Interviewer: The target is a phage protein from Clostridia, possibly a single domain: MELSKDERIKKEIKRLKKLYKNLPKDKLSAVTSLIQNAAFMSVTLEDLQKAINENGCISTYQNGENQWGTKKSPEADVYNTMIKNYSAIIKQLTDMLPKEEQSSVKDELIDFIKAAK

The starting antibody Fv, with VH and VL each numbered sequentially, is: VH: DVQLQESGPSLVKPSQTLSLTCSVTGDSISKGFWSWIRKFPGNRLEYMGFVGGGISPYYNPSLKSRISITRDTSKNQYYLDLNSVTTEDTATYYCANDDLDYWGQGTLVTVSA VL: DIVLTQSPATLSVTPGNSVSLSCRASQSIKDQLHWYQQKSHESPRLLIKYASSRASGIPSRFSGSGSGTDFTLSINSVETEDFGMYFCQQDSDLPETFGGGTKLEIK

Where does it sit?

Designer: All structures and changes in binding here are computational predictions, not measurements. The Fv covers a lysine-rich, mostly helical stretch from Glu7 to Lys21 and reaches Ser104 on another helix. VH Asp98 and Asp99 form salt bridges with target Lys18 and Lys11, while VL Asp31 pairs with Lys10, and VL Asp91 and Glu96 with Lys14.

Interviewer: Take VH Y58F/D98L/D99P with VL Y50F. Besides those aspartate bridges, VH Tyr58 rests on target Lys21, and VL Tyr50 on Glu7 and Lys10.

Designer: The design ranks lower, and the model cannot place it reliably. Losing acidic partners for the lysines is a plausible cause, but no mutation is isolated.

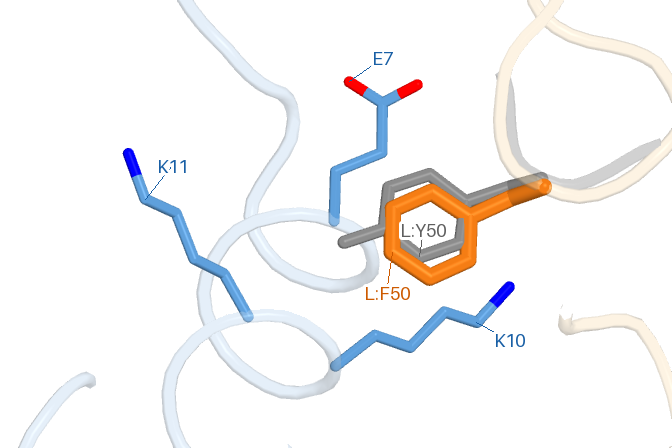
VL Y50F, overlaid on the earlier pose near Glu7, Lys10 and Lys11, with the old side chain gray, the new one orange and target residues blue. Dashes in these pictures mark polar contacts in a single prediction; some don't hold up in repeat predictions, and the text doesn't count them.

Interviewer: What about VH F50L? That CDR-H2 phenylalanine lies against target Lys18 and Lys21.

Designer: The predicted effect is negative, with no dependable pose. A flat ring probably supports the lysines' long hydrocarbon stems better than leucine does.

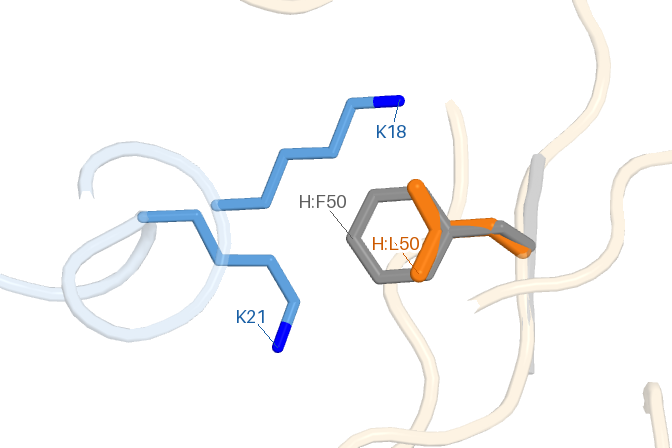
VH F50L with target Lys18 and Lys21.

Interviewer: And VH K31Q, in CDR-H1, where the lysine makes no lasting contact?

Designer: It is predicted to be neutral. Glutamine finds no steady partner either, so the starting design remains the current lead.

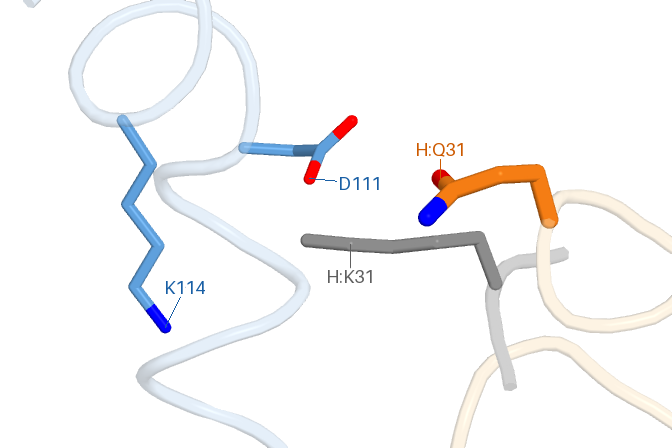
VH K31Q with target Asp111 and Lys114.

Interviewer: VL Y50M replaces the CDR-L2 ring lying on target Glu7 and Lys10.

Designer: That design is less likely to bind, by the model, and its placement is uncertain. Flexible methionine may be a poor substitute for a rigid surface.

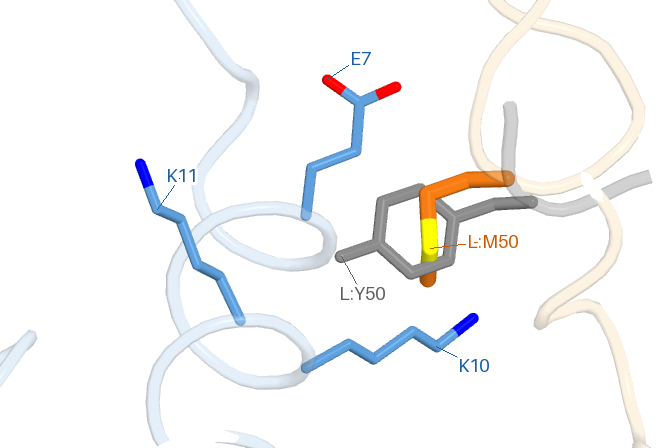
VL Y50M with target Glu7, Lys10 and Lys11.

Interviewer: Consider VH G53S/S56L/Y58F with VL Y50N. VH Gly53 grazes target Leu19 and Glu108, Ser56 hydrogen-bonds to Lys21, and the tyrosines sit as before.

Designer: Predicted affinity is lower, and no clear pose emerges. Removing the serine hydroxyl or the VL ring could each contribute.

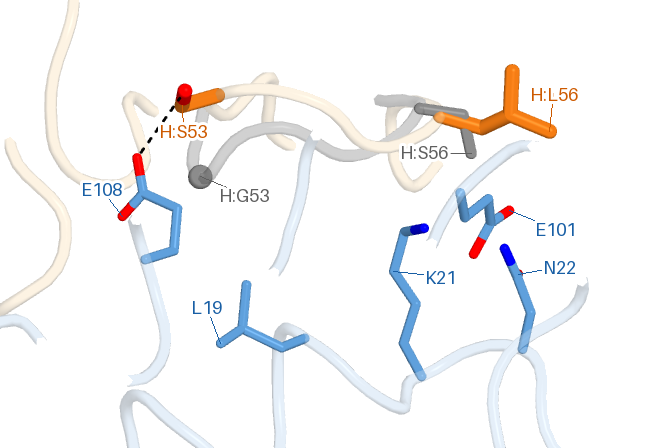
VH S56L and G53S with target Leu19, Lys21, Asn22, Glu101 and Glu108.

Interviewer: How does VL Y50F fare alone, at that spot on Glu7 and Lys10?

Designer: The predicted effect is positive, and this becomes the current lead. Phenylalanine keeps the same partners, suggesting that the ring matters and the hydroxyl is dispensable. The contacts don't reveal why removing it helps.

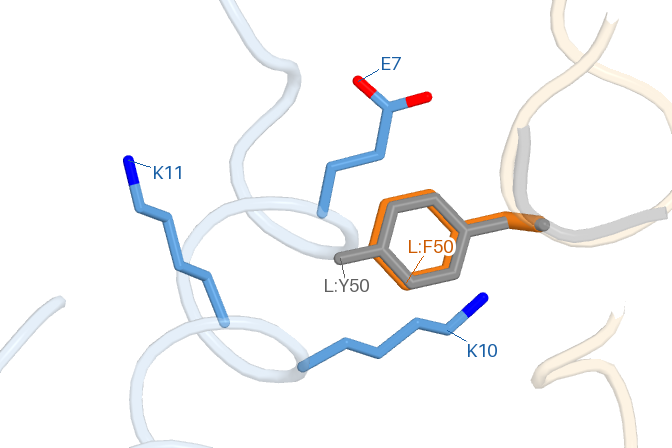
VL Y50F with target Glu7, Lys10 and Lys11.

Interviewer: VH S56T alters the serine that hydrogen-bonds to target Lys21.

Designer: It ranks about level and is not kept. Threonine preserves the backbone and side-chain bonds, and its extra methyl apparently adds little.

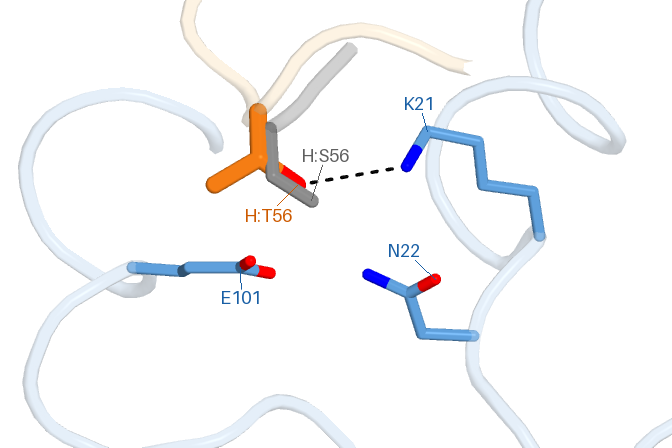
VH S56T with target Lys21, Asn22 and Glu101.

Interviewer: What does VL F50L do where the phenylalanine meets Glu7 and Lys10?

Designer: It is predicted to be strongly deleterious, leaving no trustworthy pose. Together with the methionine result, this suggests a need for an aromatic ring, beyond mere hydrophobicity.

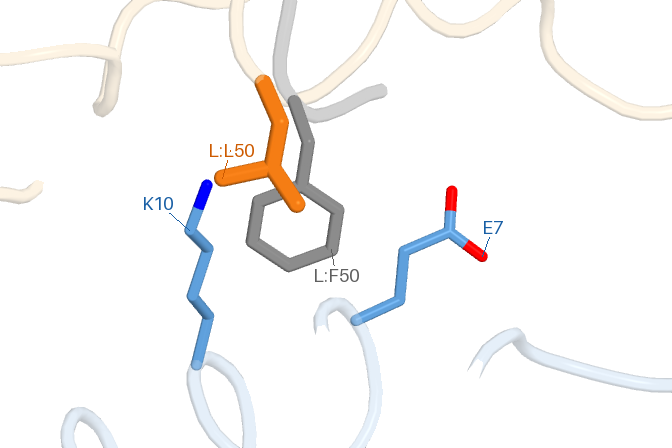
VL F50L with target Glu7 and Lys10.

Interviewer: Now VL S53E/R54L/D91Y/L94I. Ser53 hydrogen-bonds to target Glu7, Arg54 has no steady partner, Asp91 bridges to Lys14, and Leu94 brushes Lys21.

Designer: This ranks below the current lead, with its docking unresolved. Placing glutamate near Glu7 and taking an acid from Lys14 both look unfavorable, though their effects can't be separated.

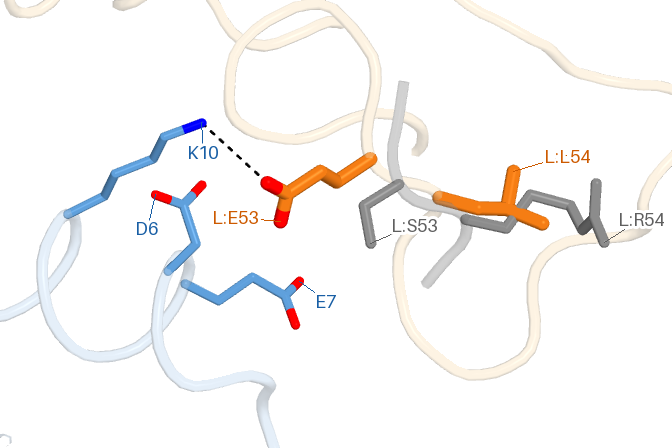
VL S53E and R54L with target Asp6, Glu7 and Lys10.

Interviewer: And VH Y58L, swapping the CDR-H2 tyrosine on target Lys21?

Designer: Predicted affinity is about unchanged, so the current lead stays. However, the Fv docks differently, with Leu58 against target Asp6 and Glu7. The tie therefore says little about leucine's fit beside Lys21.

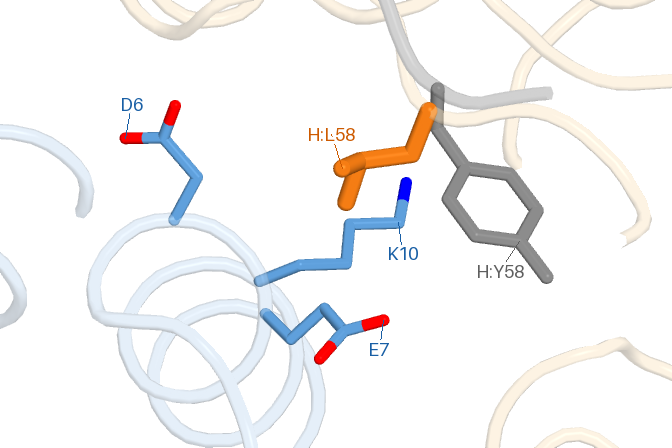
VH Y58L with target Asp6, Glu7 and Lys10, the old binder overlaid on the new pose.

Interviewer: Take VH F33W/G53E/S56R with VL F50Y. VH Phe33 contacts target Arg15 and Lys18, Gly53 skims Leu19, Ser56 bonds to Lys21, and VL Phe50 covers Glu7 and Lys10.

Designer: By the model, it is far less likely to bind, and no pose is convincing. It undoes the favorable VL mutation, while tryptophan may crowd the helix and arginine may repel Lys21. Each one's share is unknown.

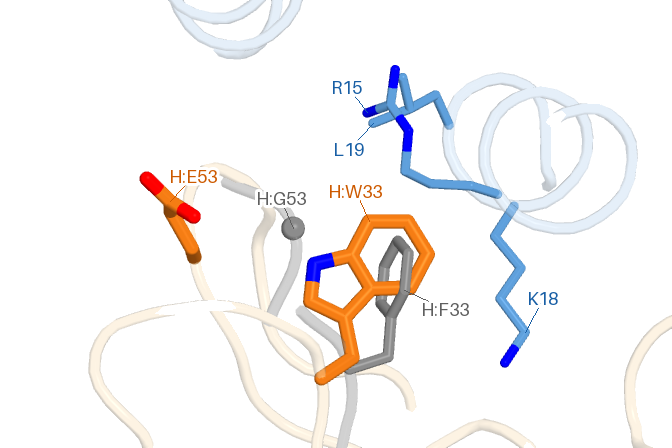
VH F33W and G53E with target Arg15, Lys18 and Leu19.

Interviewer: VH I55V trims a CDR-H2 residue that touches target Leu19 and Lys21.

Designer: It ranks higher and joins the current lead. Valine keeps Leu19 and meets Glu101 in place of Lys21. The smaller side chain may let the loop settle toward Glu101, which the VH Ser56 backbone now also reaches.

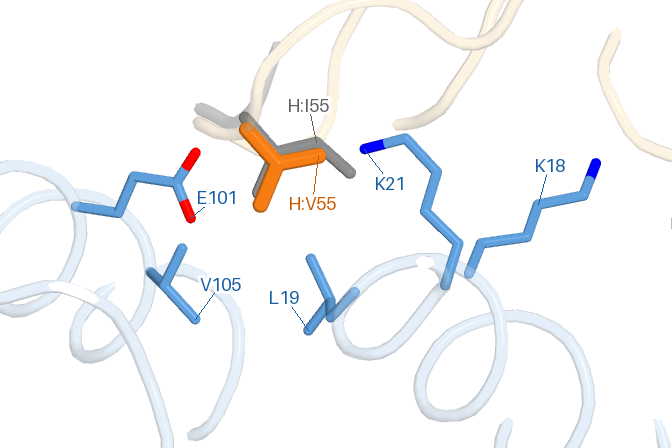
VH I55V with target Lys18, Leu19, Lys21, Glu101 and Val105.

Interviewer: What about VH G54F/S56L with VL F50L/S92N? The backbone of VH Gly54 bonds to target Ser104, and that of Ser56 to Lys21 and Glu101. VL Phe50 rests on Lys10, and Ser92 just reaches Lys17.

Designer: The predicted effect is strongly negative, without a reliable pose. VL F50L was already very costly alone, so the other mutations can't be judged.

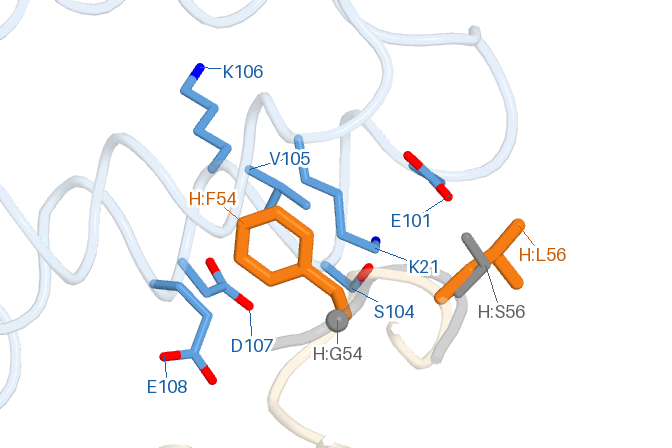
VH G54F and S56L, overlaid on the earlier pose near target Lys21, Glu101 and Ser104 through Glu108.

Interviewer: VL S92Q lengthens that CDR-L3 serine at the edge of Lys17.

Designer: It is predicted to be neutral and is set aside. Gln92 gains a backbone hydrogen bond to Lys17, but VL Leu94 loses contact with Lys21, perhaps cancelling the gain.

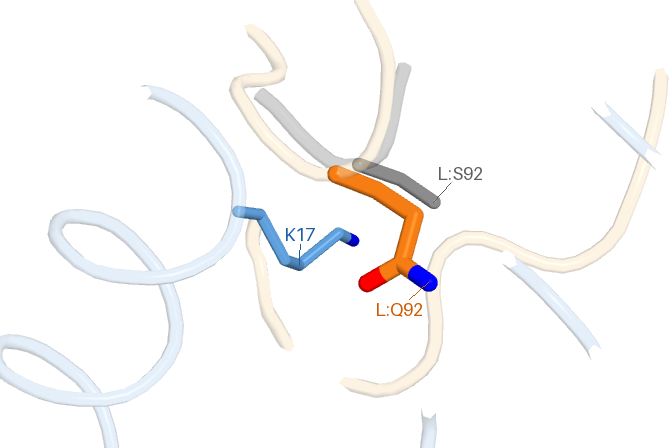
VL S92Q with target Lys17.

Interviewer: Consider VH F33L/G53M/S56N with VL K30S. VH Phe33 lies on target Arg15, Lys18 and Leu19, while Gly53 grazes Leu19, Val105 and Glu108. Ser56 bonds to Lys21 and Glu101, and VL Lys30 has no steady contact.

Designer: Predicted affinity is much higher, making this the current lead. VH Leu33 retains only Lys18, while Met53 nestles against Arg15, Leu19 and Glu108 and makes a backbone bond to Ser104, as Gly54 loses its own. Asn56 keeps the backbone bonds and adds a side-chain bond to Glu101, and VH Gly32 gains a backbone bond to Glu108.

VL Ser30 stays unengaged, Leu94 shifts from Lys21 to Lys18, and Glu96 gives up its Lys14 bridge. Methionine may fill space that the smaller Leu33 frees, but no single mutation can be credited.

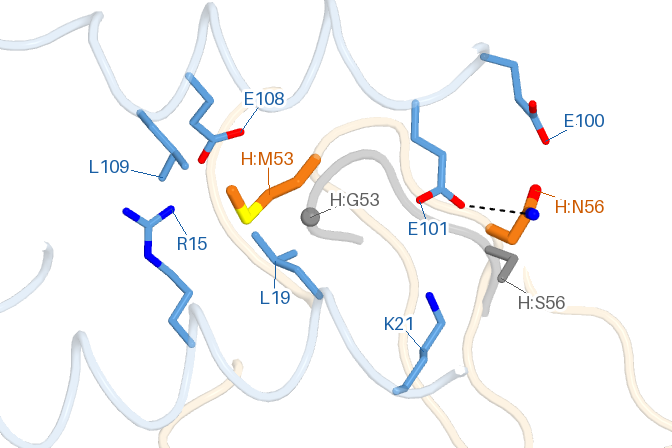
VH G53M and S56N with target Arg15, Leu19, Lys21, Glu100, Glu101, Glu108 and Leu109.

Interviewer: And VH G32R, at the CDR-H1 glycine whose backbone bonds to target Glu108?

Designer: The design ranks lower. Arginine finds no steady partner despite the nearby acid, and VH Met53 loses its Ser104 bond, although VH Lys31 now leans on Asp111. The added bulk probably disturbs the close backbone approach.

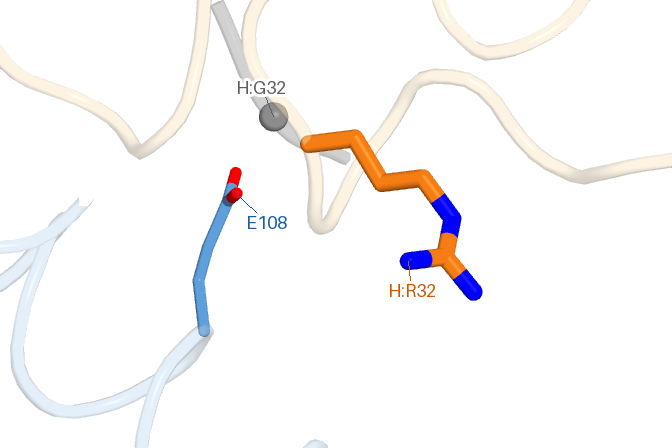
VH G32R with target Glu108.

Interviewer: Which design is best overall?

Designer: The one carrying VH F33L/G53M/I55V/S56N and VL K30S/Y50F. It ranks far above the start, with a confidently predicted interface: VH: DVQLQESGPSLVKPSQTLSLTCSVTGDSISKGLWSWIRKFPGNRLEYMGFVGMGVNPYYNPSLKSRISITRDTSKNQYYLDLNSVTTEDTATYYCANDDLDYWGQGTLVTVSA VL: DIVLTQSPATLSVTPGNSVSLSCRASQSISDQLHWYQQKSHESPRLLIKFASSRASGIPSRFSGSGSGTDFTLSINSVETEDFGMYFCQQDSDLPETFGGGTKLEIK

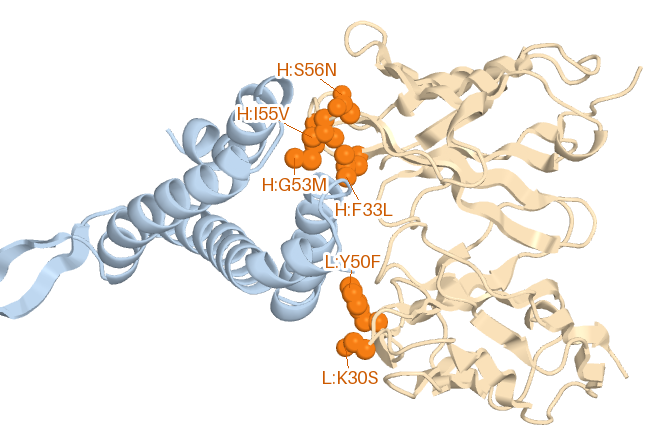
The final complex, with the target pale blue, the binder pale orange and side chains that differ from the start as orange spheres.

Interviewer: So what does this target want from a binder?

Designer: The predictions favor acids facing its lysines: VL Asp31 at Lys10, VH Asp99 and VL Asp91 at Lys14, and VH Asp98 and VL Glu96 at Lys18, with Asp99 also serving Lys11. That rests mainly on the modelled contacts, since acids were only removed alongside other mutations.

The evidence is more direct for phenylalanine at position 50 of both chains, valine at VH 55 and glycine at VH 32. A small polar residue suits VH 56, and Met53 with Leu33 in VH is favored as part of a combination that covers target Arg15, Lys18 and Leu19. The predictions argue against aliphatic replacements for either position 50 ring, arginine at VH 32, and probably stripping acids from the CDR3 loops.